Interviewer: The target is a bacterial ubiquitin-like domain-containing protein: MENDNGKEKADKDDNKIELEFVTTGGDLTDTFPENQPLHALKRQVMQRLGLDPSQADQFTVLRDGVELDESKKLSELGLTAGTVLFIERREVVKV

The starting nanobody is: EVQLVESGGGLVQAGGSLRLSCVASGITISSRWMAWYRQPPGNERDWVATIYGGETDYADSVKGRFTVSRDNAKNTLYLQMNSLEPEDTATYYCWDPDDKIWGQGTLVTVSS

The two are predicted to dock like this:
């Protein structure tokens, strides 16, 4: 006999992670699908916070001051729920 | 009350094309981040494409082959898939990040 709690829907949202982003355009805390590359999430967060996503290559994503590999999925970066990430402009290179 | 309904999936030979549709109700998609994800058999959901306003972004594996667009009059998000490969076989979902709503998915099978 199985006890069914009835209120748990663990299978529907098990690929999400809660993250906080801190940027010059503001802060955003939300849950995000973890099976996406960080570069795609960077652009999404930038645009939601009023930054220009066409300039995304000029911004880096940092955890504790260390640049993350944006080509990796969120699930591959060793992040935990509630991790704080910074989106900061790299030095602007204009020729 | 927000609902997303995907359609347009099916069986297609490698090199073929399909257009997927995602009809939204309860929201207006023109003012929102919308995305396509896919879940290959036995694997996790993976990001495919994102659209907001005039900005689009694509996974490296689909760039140049897939195009995301929308028809605001029909409140419908599209994914045009060209040059399909067996690796594109998956259930495709549209995603509304603001409401955290997935559609039920539409299956695409690409055979060699």
């Amino acid at each position: 006999m199985e006890n069914d709690n009835g209120k748990e829907k663990a299978d529907k949202d098990d690929n999400k992670i809660e993250l906080e982003f801190v940027t010059t355009g503001g802060d955003l805390t939300d849950t995000f699908p973890e099976n996406q590359p960080l570069h795609a999430l960077k652009r999404q967060v930038m645009q939601r916070l009023g930054l220009d996503p066409s300039q995304a290559d000029q911004f880096t994503v940092l955890r504790d001051g260390v640049e993350l590999d944006e080509s990796k999925k969120l699930s591959e970066l060793g992040l935990t729920a509630g991790t704080v990430l910074f989106i900061e402009r790299r030095e602007v290179v204009k020729v | 009350e927000v609902q997303l309904v995907e359609s347009g999936g099916g069986l297609v030979q490698a090199g073929g094309s399909l257009r997927l549709s995602c009809v939204a109700s309860g929201i207006t998609i023109s003012s929102r981040w919308m995305a396509w994800y896919r879940q290959p058999p036995g694997n996790e959901r993976d990001w495919v494409a994102t659209i907001y306003g005039g900005e689009t972004d694509y996974a490296d594996s689909v760039k140049g082959r897939f195009t995301v667009s929308r028809d605001n009059a029909k409140n419908t998000l599209y994914l045009q898939m060209n040059s399909l490969e067996p690796e594109d076989t998956a259930t495709y979902y549209c995603w509304d990040p603001d409401d955290k709503i997935w559609g039920q998915g539409t299956l695409v099978t690409v055979s060699s």

Where do they meet?

Designer: Mainly along the target's stretch from D30 to R48, covering a strand, a loop and a helix. Nanobody framework residues Y37 and W47 sit against target P33 to A40, while the CDR loops reach target D30, R43, Q47, R48 and P53. Numbering is sequential along each chain. None of these binders has been made or tested; structures and binding effects alike are predictions.

Interviewer: True or false: E55->M in CDR2 with D98->L in CDR3 would favor binding.

Designer: False; predicted binding is weaker, so the starting design stays the parent, our best so far. E55 and D98 form salt bridges with target R43 and R48. Removing both may cost too much, and the mutant has no reliable placement.

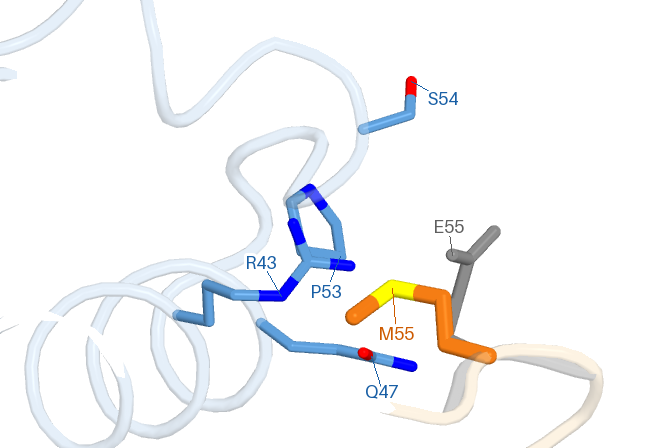
E55->M overlaid on the parent's pose near target R43, Q47, P53 and S54, with the old side chain gray, the new orange and target residues blue. Throughout, dashed lines are the polar contacts of just the one model drawn; the text goes by what most predictions agree on, which may be fewer bonds.

Interviewer: Is the effect of R32->N in CDR1 with E55->L positive, negative or null?

Designer: Positive, as predicted, and both carry forward. Neither R32 nor N32 touches the target consistently. Leucine gives up the bridge to target R43 but lies against target P53 and S54, and removes a negative charge near target D52. That relief may help, though the replacements aren't tested separately.

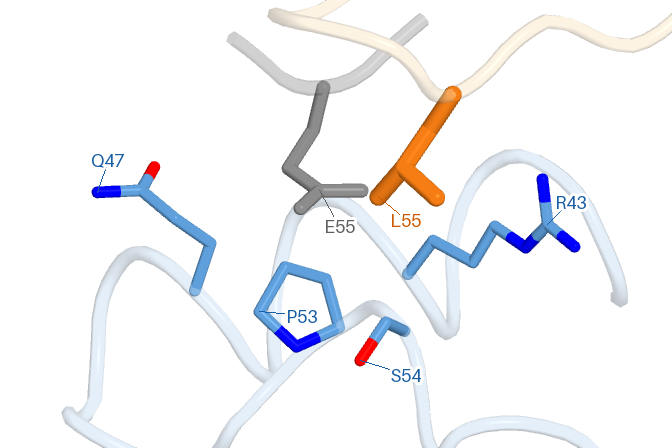
E55->L beside target R43, Q47, P53 and S54.

Interviewer: Is binding preserved with D99->N in CDR3?

Designer: Preserved and improved, by prediction, making this the parent. The change removes a negative charge, but neither side chain makes lasting target contact, so the contacts don't explain the gain.

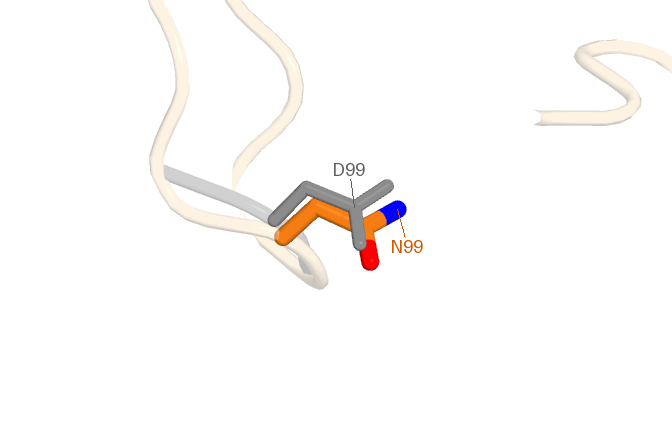
D99->N, with no target residue close enough to draw.

Interviewer: Is the mutant with Y52->L in CDR2 and K100->H in CDR3 worse than the parent?

Designer: Yes, it's predicted to be worse, and the parent stands. Leucine rests against target Q47, as tyrosine did. Histidine trades lysine's salt bridge with target D30 for a hydrogen bond and also touches target T31. These contacts don't show which replacement is costly.

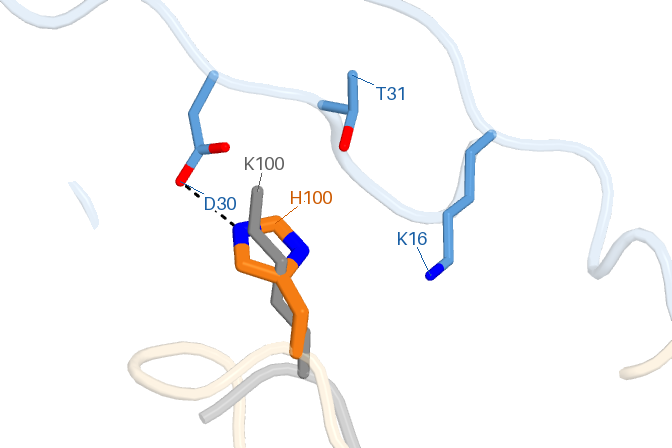
K100->H beside target K16, D30 and T31.

Interviewer: With Y52->L and L55->V, is binding tightened or loosened?

Designer: Greatly loosened, going by the prediction, so neither stays. The shorter valine keeps target P53 but loses target S54, and binder W33 loses a hydrogen bond to target Q47. Shrinking both side chains may leave CDR2 fitting poorly.

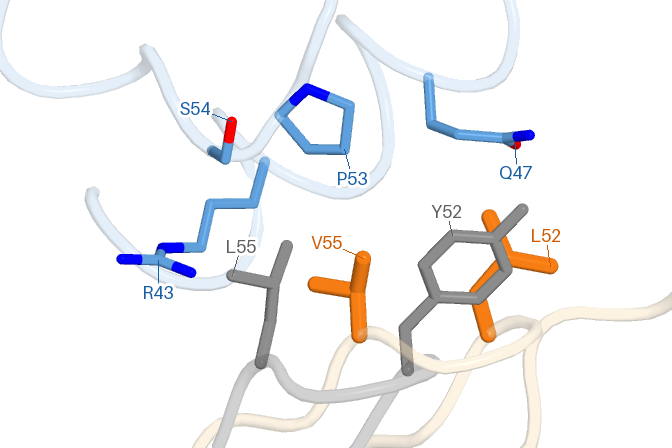
L55->V and Y52->L beside target R43, Q47, P53 and S54.

Interviewer: Does the mutant with T56->Q in CDR2 and K100->Y lose affinity?

Designer: Yes, predicted affinity falls sharply, and both are dropped. T56 only grazes target R43, while K100 pairs with target D30. Tyrosine is bulky and uncharged, which may not suit that spot, but the mutant's placement is too uncertain to tell.

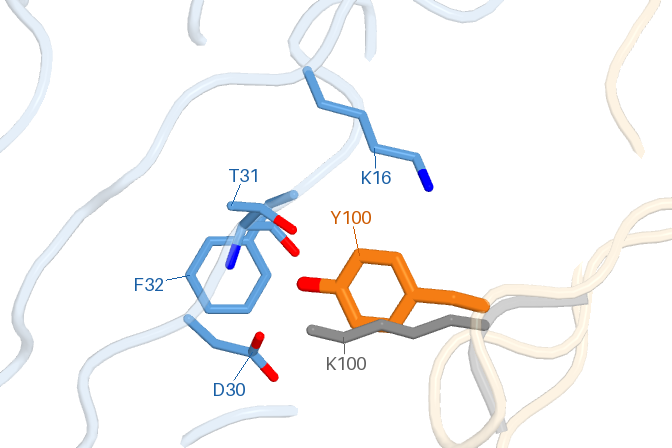
K100->Y overlaid on the parent's pose near target K16, D30, T31 and F32.

Interviewer: True or false: W33->S in CDR1 with K100->H would favor binding.

Designer: True, by prediction, and we have a new parent. Serine sheds tryptophan's broad packing but keeps the hydrogen bond to target Q47. Binder Y52 now lies against target R43 and Q44, perhaps using the freed room. Histidine hydrogen-bonds to target D30 and T31, and binder D98 regains its bridge to target R48. Since K100->H also appeared in a weaker mutant, it can't be credited alone.

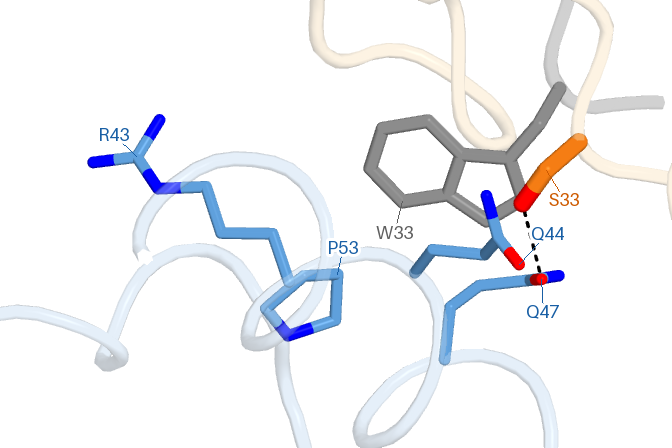
W33->S beside target R43, Q44, Q47 and P53.

Interviewer: Is the effect of restoring two original residues, L55->E and H100->K, positive, negative or null?

Designer: Strongly negative in the prediction, so the parent stays. Leucine's packing against target P53 and S54 goes, as do histidine's bonds to target D30 and T31. No dependable binding arrangement emerges, although both charged residues once formed salt bridges.

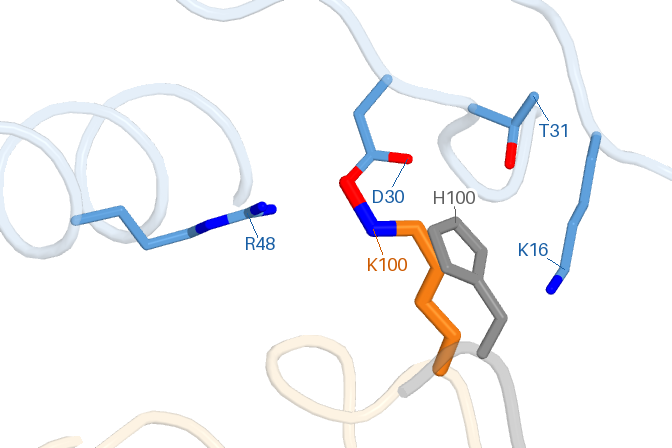
H100->K beside target K16, D30, T31 and R48.

Interviewer: Is binding preserved with S31->D in CDR1 and L55->M?

Designer: No, predicted binding is reduced, and neither is kept. Position 31 loses its backbone hydrogen bond to target Q47, and methionine touches target S54 but not P53. New framework contacts with target D13 apparently don't compensate.

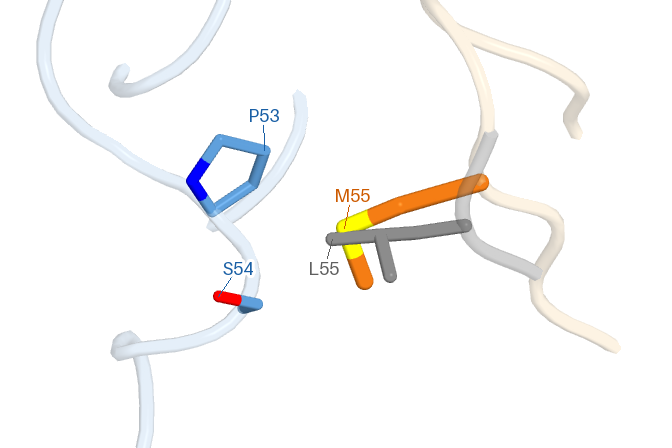
L55->M beside target P53 and S54.

Interviewer: Is the mutant with Y52->R and D98->E worse than the parent?

Designer: Yes, far worse by prediction, so both are discarded. The nanobody docks differently: arginine pairs with target E76, away from the helix where tyrosine sat, and glutamate doesn't keep the bridge to target R48. A positive charge may be unwelcome beside target R43.

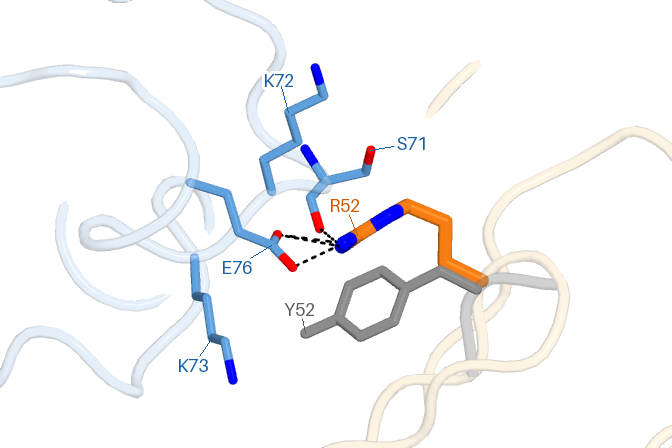
Y52->R near target S71, K72, K73 and E76, with the parent overlaid on the new pose.

Interviewer: With G54->S in CDR2, is binding tightened or loosened?

Designer: Tightened, by the look of the prediction, and this becomes the parent. Neither residue holds a target contact, but binder Y52 gains a hydrogen bond to the backbone of target A40, while binder H100 loses one to target T31. Serine is less flexible than glycine and may steady the loop.

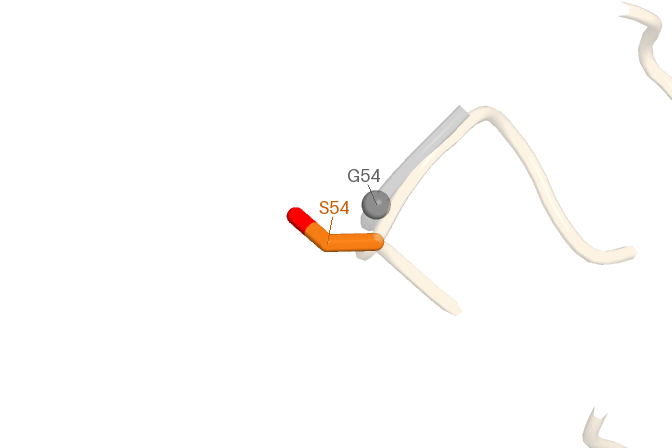
G54->S, with no target residue close enough to draw.

Interviewer: Does the mutant with S33->N and Y52->F lose affinity?

Designer: Yes, it's expected to, so the parent holds. Asparagine keeps the bond to target Q47 and phenylalanine still lies along the helix, but without a hydroxyl it can't bond to target A40. Binder D57 also loses its hydrogen bond to target H39. The extra packing apparently doesn't replace those bonds.

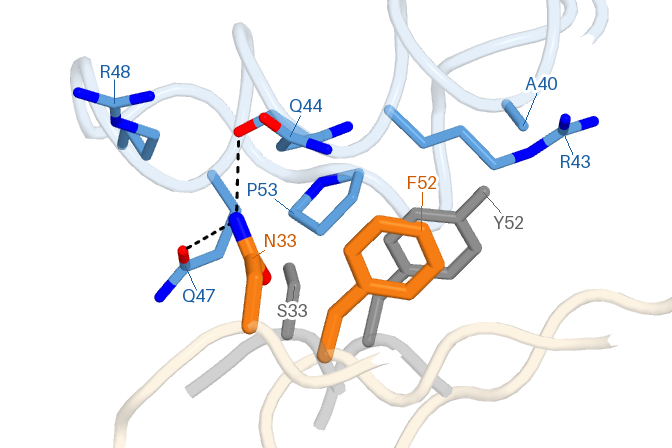
Y52->F and S33->N beside target A40, R43, Q44, Q47, R48 and P53.

Interviewer: True or false: T56->D would favor binding.

Designer: False; it's predicted to disfavor binding, and threonine stays. Both residues merely brush target R43, and aspartate forms no salt bridge. The contacts leave the loss unexplained.

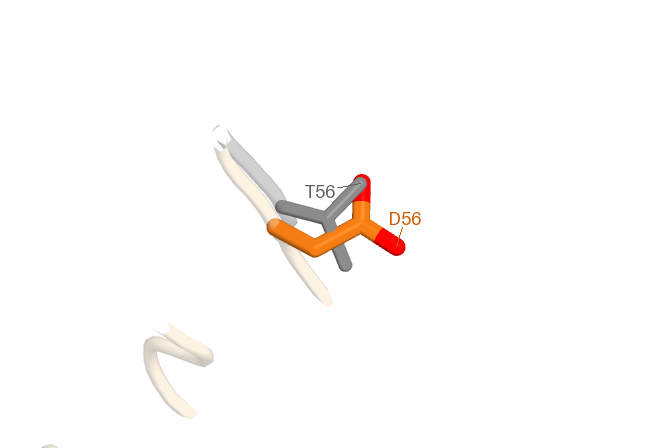
T56->D, with no target residue close enough to draw.

Interviewer: Is the effect of G53->K in CDR2 positive, negative or null?

Designer: Negative, as computed, so glycine stays. Lysine turns a glancing contact with target Q47 into packing and a backbone hydrogen bond. Added contact doesn't explain a loss; perhaps the loop needs glycine's backbone freedom.

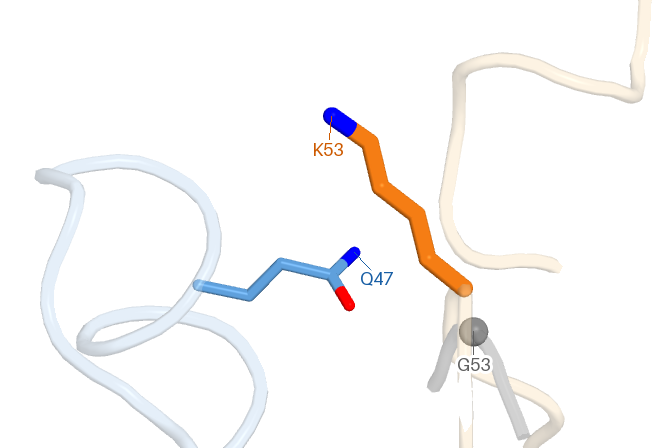
G53->K beside target Q47.

Interviewer: Is binding preserved with H100->N?

Designer: No, predicted binding is greatly reduced, and histidine stays. Its ring rests on target D30 and hydrogen-bonds to it. With asparagine, the nanobody sits differently and position 100 only skims target D14. This lone replacement suggests that polarity isn't enough here.

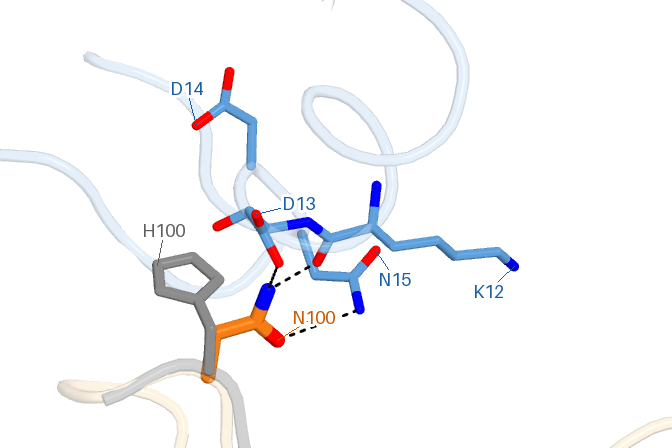
H100->N near target K12, D13, D14 and N15, with the parent overlaid on the new pose.

Interviewer: Is the mutant with D57->Y in CDR2 and D98->E worse than the parent?

Designer: Yes, predicted to be much worse, so neither is adopted. The parent's aspartates hydrogen-bond to target H39 and pair with target R48. Larger side chains may not fit, but without a trustworthy placement I can't apportion blame.

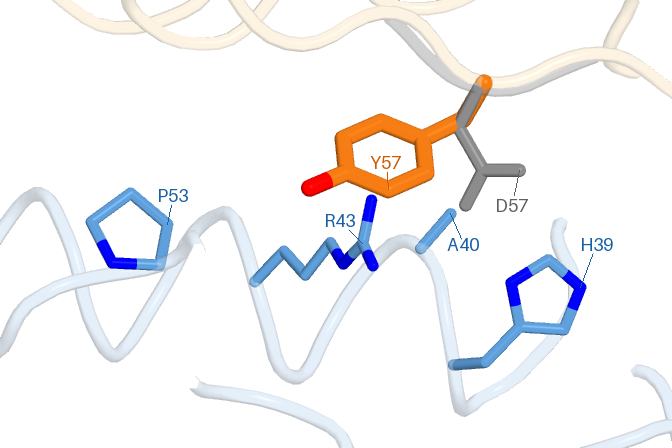
D57->Y overlaid on the parent's pose near target H39, A40, R43 and P53.

Interviewer: With S31->A and G53->A, is binding tightened or loosened?

Designer: Loosened, judging by the prediction, so the parent remains. Both alanines scarcely reach target Q47. Position 31 loses its backbone bond there, and binder D57 its bond to target H39, suggesting the loops shift.

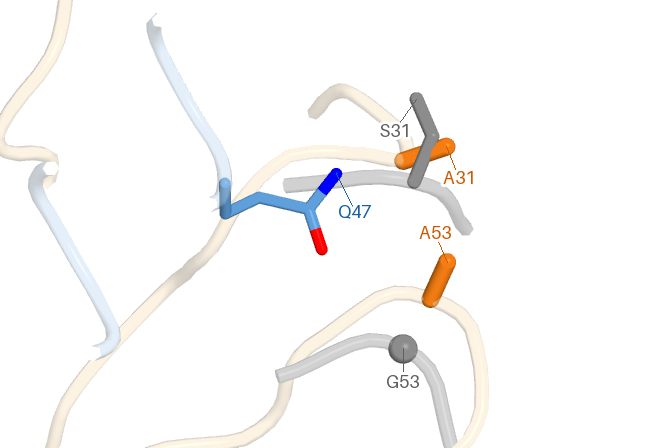
S31->A and G53->A beside target Q47.

Interviewer: Which design comes out best overall?

Designer: The one carrying R32->N, W33->S, G54->S, E55->L, D99->N and K100->H. It has a confidently modelled interface and far better predicted binding than the start: EVQLVESGGGLVQAGGSLRLSCVASGITISSNSMAWYRQPPGNERDWVATIYGSLTDYADSVKGRFTVSRDNAKNTLYLQMNSLEPEDTATYYCWDPDNHIWGQGTLVTVSS

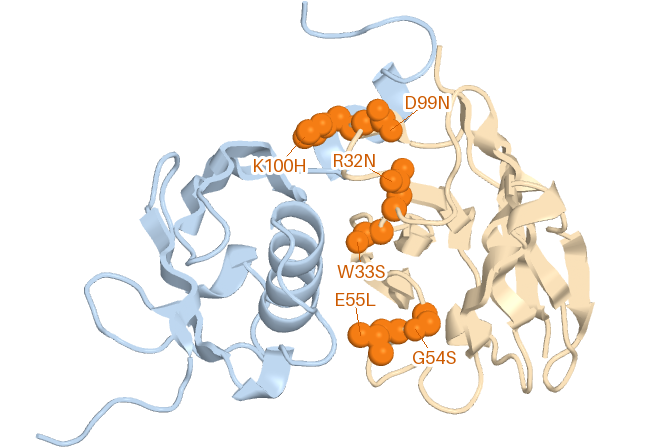
The whole final complex, with the target pale blue, the binder pale orange and side chains that differ from the start as orange spheres.

Interviewer: So what does this target want from a binder?

Designer: The predictions favor an aromatic base, left unvaried here: binder Y37, W47, W95 and W102 against the target's P33-to-A40 stretch. Along the helix, they favor small serines at binder 31 and 33 bonding to target Q47, and a tyrosine at 52 whose ring meets target R43 and Q44 and whose hydroxyl can reach target A40. They also favor leucine at binder 55 against target P53 and S54, histidine at 100 on target D30, and short aspartates at 57 and 98 facing target H39 and R48, though those two never change alone. Off the interface, they prefer binder S54 and N99.

They argue against replacing binder G53, putting acidic residues at 55 or 56, or swapping histidine 100 for asparagine. More contacts or salt bridges don't by themselves bring better predicted binding.